Researcher: The target is the flagellar protein FliJ from an unclassified Armatimonadota bacterium, possibly just one domain of it: MAKFKFRLETVRKVRDRAREDAKREYLEAIARRVQAEAERDEIQKRLAAIASFPARDITDRFSQDAMILRLTDDVSSQETVISILLIEEDEARRAYLQARQDAEAIERLREKRHAEWLAEEDRLENLALDEWATQRRWA

The starting design is an 86-residue minibinder: GRRRRRALKRIGPQLVRALLTQSFDGETEEIAFDALQGIGDLLESDDDEAVEEFIDELEEWLEELEDDPDSEEIVELFRQLIEVLR

Structure prediction before any mutation:
Amino acid sequence: MAKFKFRLETVRKVRDRAREDAKREYLEAIARRVQAEAERDEIQKRLAAIASFPARDITDRFSQDAMILRLTDDVSSQETVISILLIEEDEARRAYLQARQDAEAIERLREKRHAEWLAEEDRLENLALDEWATQRRWA
Amino acid sequence: GRRRRRALKRIGPQLVRALLTQSFDGETEEIAFDALQGIGDLLESDDDEAVEEFIDELEEWLEELEDDPDSEEIVELFRQLIEVLR
């Protein structure tokens, strides 16, 4: 039985590599956003803890207020970072989905070519069997 | 609440690691990314209706994947998610 050869195997392999690279980049973008959210959450926990302690005197009140202001600014800055990372994550998701579609498209073409090759092999085998059967009718 | 959020933060990274270290077919990989999105959505919102919808999705995905031996790690993570979210 002759072997099926897909003439675009190099393209298929390149697209598989591109799919895997895009998958890694998408997962890395998710990881960066998740880490930034964890950092914001830690700042918010510290802010809540400071807000729960009553000031003991006027000096303590000034120090507490200064720290609350600083941490509030840090949360706002981190939320801006998260917004940028969400945009980058969406861009990476779209790139991954495109690379997956490209790899799947060439795989579907490979499957179509294989099915066509199998049908042609069946046609050729049937022609040979018909010729043999015609010769055997006189037996 | 807090228990639910803690479990999501534990299981999400395990799902990411599975995706990074193994090759799955396209449908399984899509399901895993959809589950990651669901985890992220629940971390942004503590809505009981959203949790029940996610559990329903996880159960449907389990039915698709449970007979695939190559998906065992994802199946186990989905079962852990359902157990913790209930």

Where do the two meet?

Modeller: All structures and binding effects here are computational predictions, with no experimental measurements behind them. The site is a helical surface spanning roughly R19 to D41 and R93 to R100 of the target, with hydrophobic residues amid many charged ones.

The binder's first helix lays L19 and L20 against target L27, while its R5 and K9 form salt bridges with target D41. From the second helix, F33 rests on target Y26, L27, I30 and Y96, flanked by the acidic E29 and E30. Each step is compared with the incumbent, the best design so far.

Researcher: The first step is R5A+D25H+E29L. Binder R5 pairs with target D41, and D25 grazes target R19. Binder E29 forms salt bridges with target R19 and K23 and a hydrogen bond with Y96. Does this undermine what the incumbent does well?

Modeller: Yes, it is predicted to, and the variant has no reliable pose. Alanine and leucine cannot form salt bridges, so lost charge pairing is a plausible cause, though the three substitutions cannot be separated.

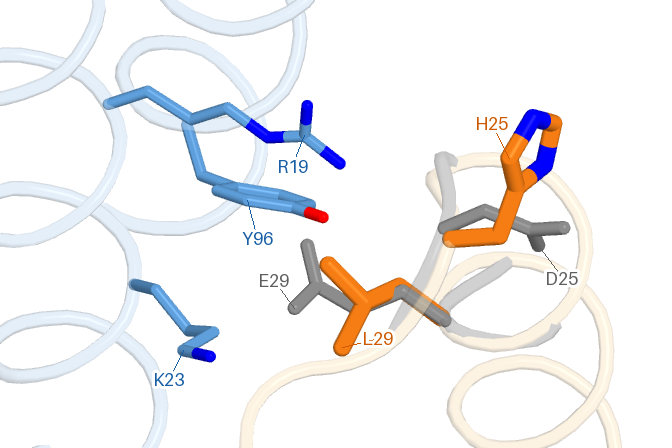
E29L and D25H laid onto the earlier pose near target R19, K23 and Y96, with old side chains gray, new ones orange and target residues blue. Dashes in these pictures mark polar contacts in a single prediction; some don't hold up in repeat predictions, and the text doesn't count them.

Researcher: Next is G1S+L20M+D68E. Binder L20 leans on target L27, while loop residues G1 and D68 make no lasting contact. Is this harmful or helpful to the complex?

Modeller: Helpful, by the prediction, and this becomes the incumbent. M20 still leans on target L27, and S1 and E68 still lack lasting contacts. Flexible methionine may settle more comfortably there, but the contacts don't explain the gain.

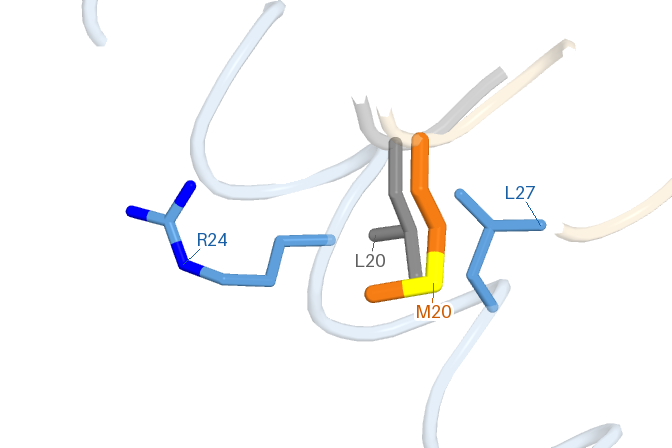
L20M beside target R24 and L27.

Researcher: In E30L+F33Y, binder E30 starts out salt-bridged to target R100, and F33 nestles among target K23, Y26, L27, I30 and Y96. Is the word for this variant's binding stronger or weaker?

Modeller: Much weaker, as modelled, with no dependable placement. Leucine gives up the charge that complements target R100, and tyrosine brings a hydroxyl to a largely nonpolar patch. Either could be costly.

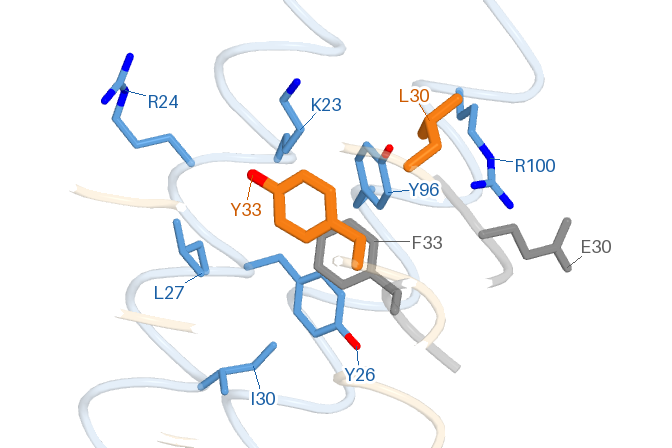
F33Y and E30L with target K23, Y26, L27, I30, Y96 and R100.

Researcher: Take P13R+E44S+V51A. Binder P13 and V51 have no regular target partner. Binder E44 lies against the like-charged target E37 but pairs with target R40. Does this tend to improve or spoil binding?

Modeller: It tends to spoil predicted binding, and the pose is uncertain. Serine would relieve a repulsion but also surrender a salt bridge. The other two substitutions might affect the binder's own helices.

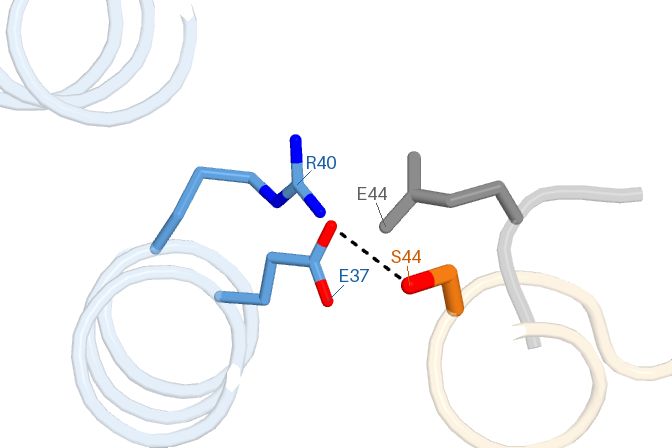
E44S near target E37 and R40.

Researcher: Now G26L+E29M. The backbone of binder G26 hydrogen-bonds to target R100, and E29 pairs with target K23 and hydrogen-bonds to Y96. Does this weaken or strengthen binding?

Modeller: It sharply weakens computed binding, leaving no trustworthy pose. Methionine cannot replace the glutamate's charge, and leucine may be too bulky where glycine lets the backbone approach the target.

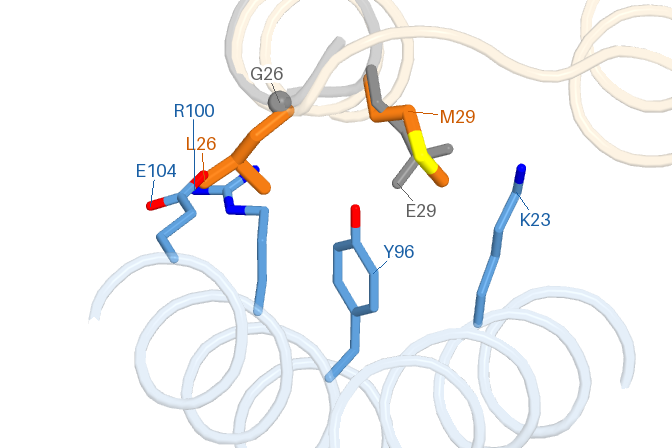
E29M and G26L laid onto the earlier pose, with target K23, Y96, R100 and E104.

Researcher: With S23P+E29V+E30D, binder S23 is a loop residue brushing target E20, while E29 and E30 pair with target K23 and R100 respectively. Would one anticipate poorer binding than the incumbent's?

Modeller: Yes, weaker binding is anticipated, and no clear pose emerges. Again a hydrophobic residue replaces E29 in a variant that loses, which suggests its charge is useful. Proline's rigidity or aspartate's shorter reach could also contribute.

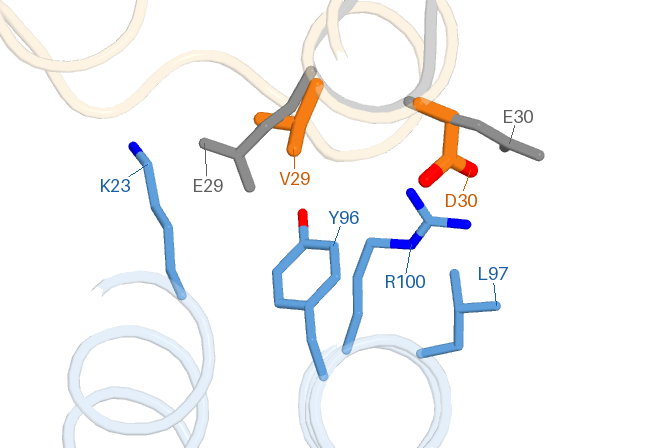
E29V and E30D laid onto the earlier pose, with target K23, Y96, L97 and R100.

Researcher: Consider L19F+M20L+E44P. Binder L19 and M20 both touch target L27, and the L19 backbone hydrogen-bonds to target K23. Binder E44 still pairs with target R40. Does this undermine the incumbent's interface?

Modeller: Yes, severely, according to the prediction, which cannot place the binder with confidence. Proline lacks the amide hydrogen needed for helical hydrogen bonding and may distort the second helix, while phenylalanine may crowd target L27. M20L merely restores the starting residue.

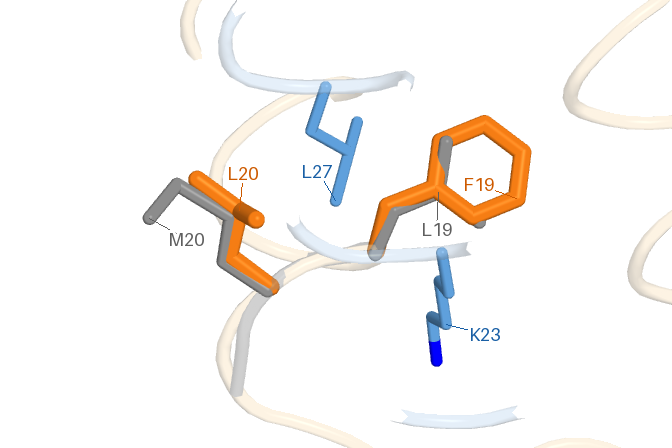
L19F and M20L laid onto the earlier pose beside target K23 and L27.

Researcher: M20L+F33A changes the binder's methionine on target L27 and its ring among target K23, Y26, L27, I30 and Y96. Harmful or helpful?

Modeller: Very harmful in the prediction, with no settled pose. Leucine at position 20 already works in the starting design, so suspicion falls on alanine, whose lone methyl would leave much of the hydrophobic patch uncovered.

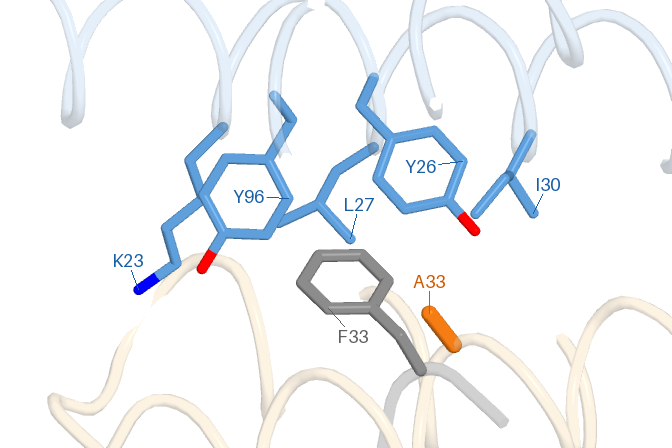
F33A facing target K23, Y26, L27, I30 and Y96.

Researcher: Then comes V16I+L19D+F33W. Binder V16 only skims target L27, L19 packs against it, and F33 covers the patch around target Y26 and Y96. Stronger or weaker?

Modeller: Far weaker, as computed, and the placement is unreliable. Aspartate puts a charge beside the nonpolar target L27, and tryptophan may be too large for the patch. Neither explanation is tested alone.

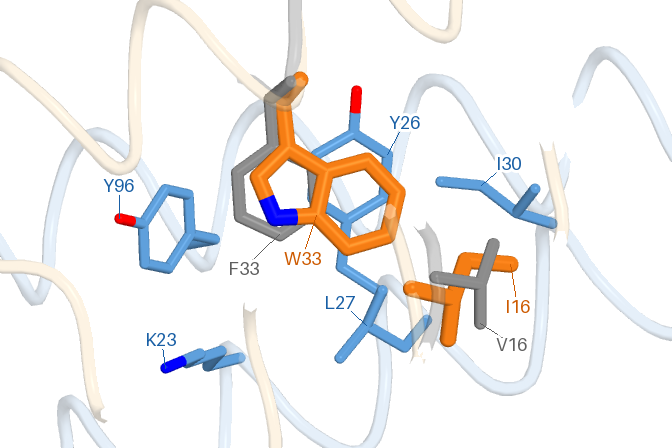
F33W and V16I laid onto the earlier pose, with target K23, Y26, L27, I30 and Y96.

Researcher: In M20F+G26D+F33R, the old binder residues are M20 on target L27, G26 with its backbone bond to target R100, and F33 on the hydrophobic patch. Does this improve or spoil binding?

Modeller: It is predicted to spoil it badly, without a credible pose. Arginine would bring positive charge into nonpolar surroundings next to target K23. The added bulk at binder positions 20 and 26 may compound that.

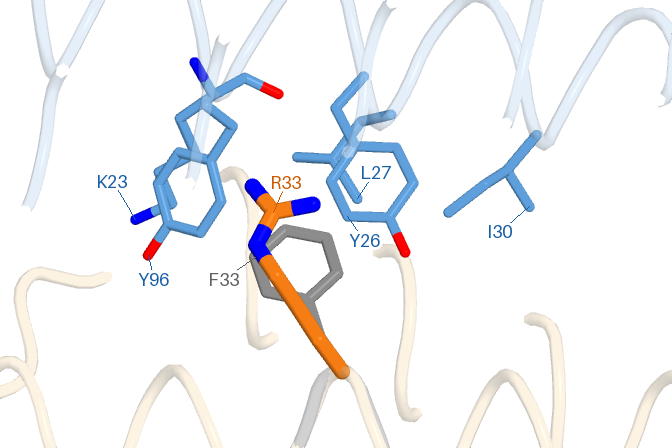
F33R laid onto the earlier pose, with target K23, Y26, L27, I30 and Y96.

Researcher: What about S23D+E44S? Binder S23 lightly touches target E20, and E44 sits between target E37 and R40. Does it weaken or strengthen binding?

Modeller: It weakens modelled binding, and the pose is again doubtful. Aspartate near target E20 could be repelled. E44S also recurs in a losing variant, hinting that the salt bridge to target R40 outweighs the nearby like charge in this pose.

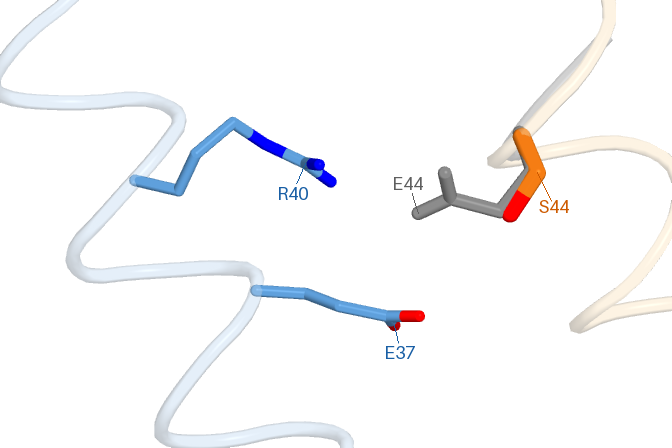
E44S laid onto the earlier pose near target E37 and R40.

Researcher: Next is M20A+E30D+F33A. Binder M20 contacts target L27, E30 pairs with target R100, and F33 spans the patch from target K23 to Y96. Should one anticipate poorer binding?

Modeller: Yes, much weaker binding is anticipated, with no well-defined complex. All three side chains shrink, and the two alanines probably strip away too much hydrophobic contact. That leaves little to conclude about the aspartate.

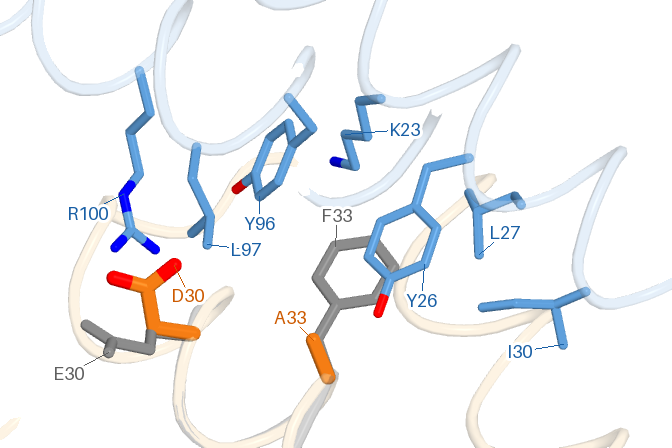
F33A and E30D laid onto the earlier pose, with target K23, Y26, L27, I30, Y96, L97 and R100.

Researcher: Now M20L+Q37M. Binder M20 rests on target L27, and Q37, in the second helix, just reaches target E89. Does this undermine what the incumbent does well?

Modeller: No, it is predicted to build on it, and becomes the incumbent. L20 keeps the contact with target L27. M37 packs against target Y26, R93, Y96 and L97, with a backbone hydrogen bond to R93.

The pose also shifts. Binder P13 now meets target V34, and V16 meets target L27 and I30. The backbone bonds from binder L19 and Q22 to target K23, and from G26 to target R100, disappear. Since M20L is a reversion, methionine at 37 is the likelier cause, apparently extending the hydrophobic contact one helical turn beyond F33.

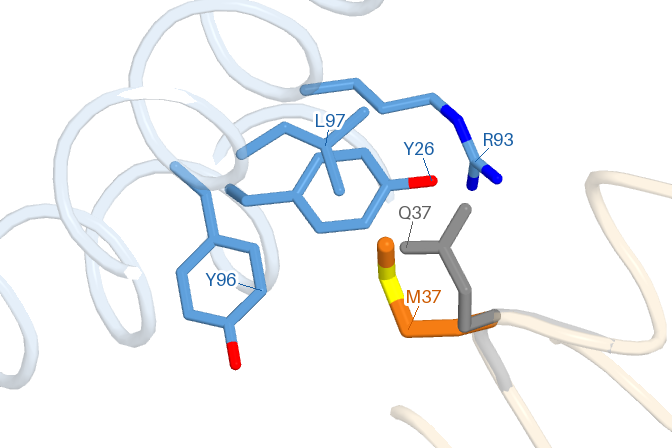
Q37M with the old binder laid onto the new pose, among target Y26, R93, Y96 and L97.

Researcher: F33Y+M37R alters both of those binder residues. F33 now touches target K23, Y26, L27 and Y96, and M37 has the contacts you just named. Harmful or helpful?

Modeller: Very harmful, by the prediction, and the pose cannot be trusted. Arginine would face the like-charged target R93 while replacing nonpolar packing. Tyrosine at 33 again appears in a heavy loss, though never on its own.

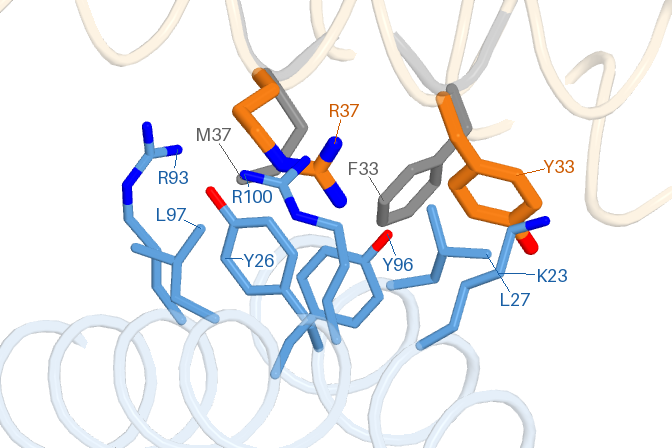
F33Y and M37R laid onto the earlier pose, with target K23, Y26, L27, R93, Y96, L97 and R100.

Researcher: P13A+F33A replaces the binder's proline against target V34 and its ring against target K23, Y26, L27 and Y96. Stronger or weaker?

Modeller: Far weaker in the model, with no convincing placement. Even with M37 present, alanine seems too small for position 33, although reduced packing on target V34 may share the blame.

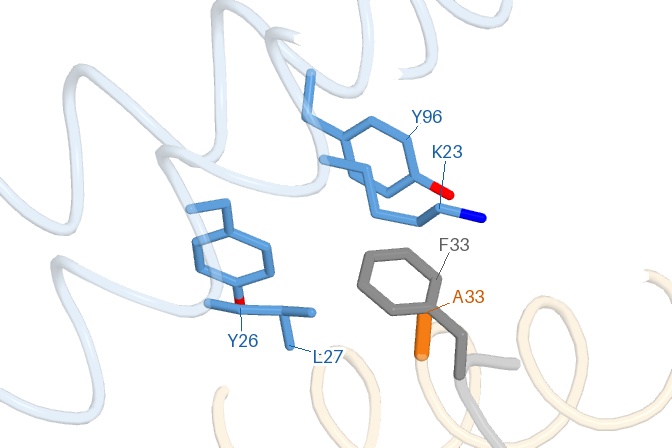
F33A beside target K23, Y26, L27 and Y96.

Researcher: In A18V+E30D+F33V, binder A18 has no persistent contact, E30 now only grazes target R19, and F33 holds the same patch. Does this tend to improve or spoil binding?

Modeller: It tends to improve predicted binding, giving a new incumbent. D30 forms salt bridges with target R19 and K23, despite lying near target E20. V33 packs on target K23, Y26 and Y96, and V18 makes no steady contact. Binder V16 trades target L27 for A31, and E29 gains packing on target K23.

So position 33 need not be aromatic. With M37 alongside, valine may supply enough nonpolar bulk where alanine does not. E30D features in earlier losses, but with different companions and before the shift that turns this position toward target R19. No single substitution can take the credit.

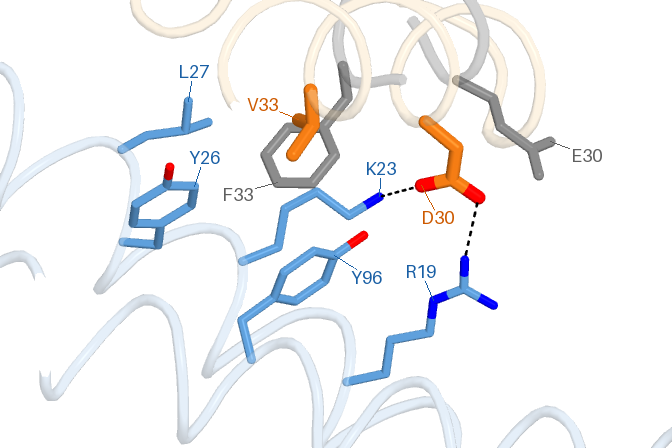
F33V and E30D with target R19, K23, Y26, L27 and Y96.

Researcher: Take G26S+G40A+E49A. Binder G26 now makes only glancing contact with target K23, and G40 and E49 have no steady partner. Does this weaken or strengthen binding?

Modeller: It strengthens computed binding, and the variant takes over as incumbent. S26 hydrogen-bonds to target E20 and K23, and also makes a backbone bond to K23. A40 brushes target R93, while A49 has no lasting contact. Binder V33 gains target L27, and M37 loses target Y96.

Serine's small polar side chain plausibly fits where the larger leucine and aspartate may not, though those belong to the earlier pose. Alanine also favors a helix more than glycine does, so G40A may contribute.

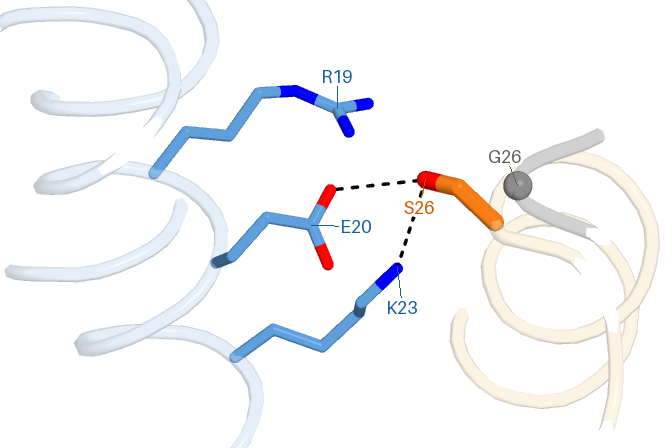
G26S beside target R19, E20 and K23.

Researcher: Which design is best overall?

Modeller: That last one, which has a confidently modelled interface and is predicted to bind far better than the start. It carries G1S+A18V+G26S+E30D+F33V+Q37M+G40A+E49A+D68E, with position 20 back at leucine.

Its sequence is: SRRRRRALKRIGPQLVRVLLTQSFDSETEDIAVDALMGIADLLESDDDAAVEEFIDELEEWLEELEDEPDSEEIVELFRQLIEVLR

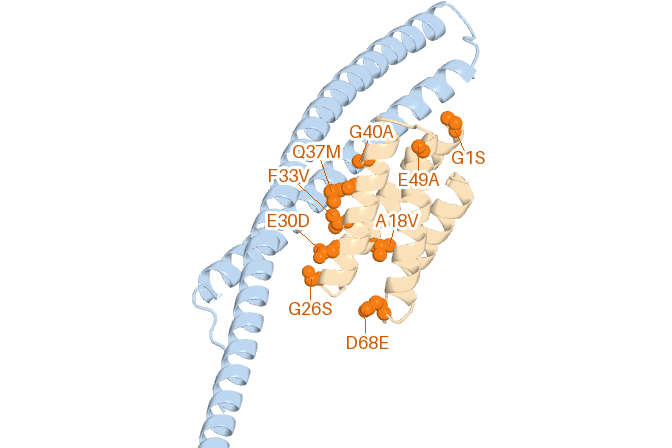
The whole final complex, with the target pale blue, the binder pale orange and side chains that differ from the start as orange spheres.

Researcher: What does this target want from a binder?

Modeller: The predictions favor a hydrophobic center with acidic edges. At binder position 33, valine or phenylalanine covers target K23, Y26, L27 and Y96, with valine seen only alongside the methionine at 37 that packs on target Y26, R93 and L97. From the first helix, nonpolar P13, V16 and L19 cover target V34, I30, A31 and L27.

Around that center, binder E29 pairs with target K23 and R24, D30 with target R19 and K23, D34 with target R100, and D41 with target R93. A small hydrogen-bonding residue at binder position 26 suits target E20 and K23.

The predictions disfavor variants with alanine, tyrosine, tryptophan or arginine at binder position 33, arginine at 37, a hydrophobic residue at 29, aspartate or phenylalanine at 19, or serine or proline at 44. Each of these comes with other substitutions, so they are cautions rather than isolated effects.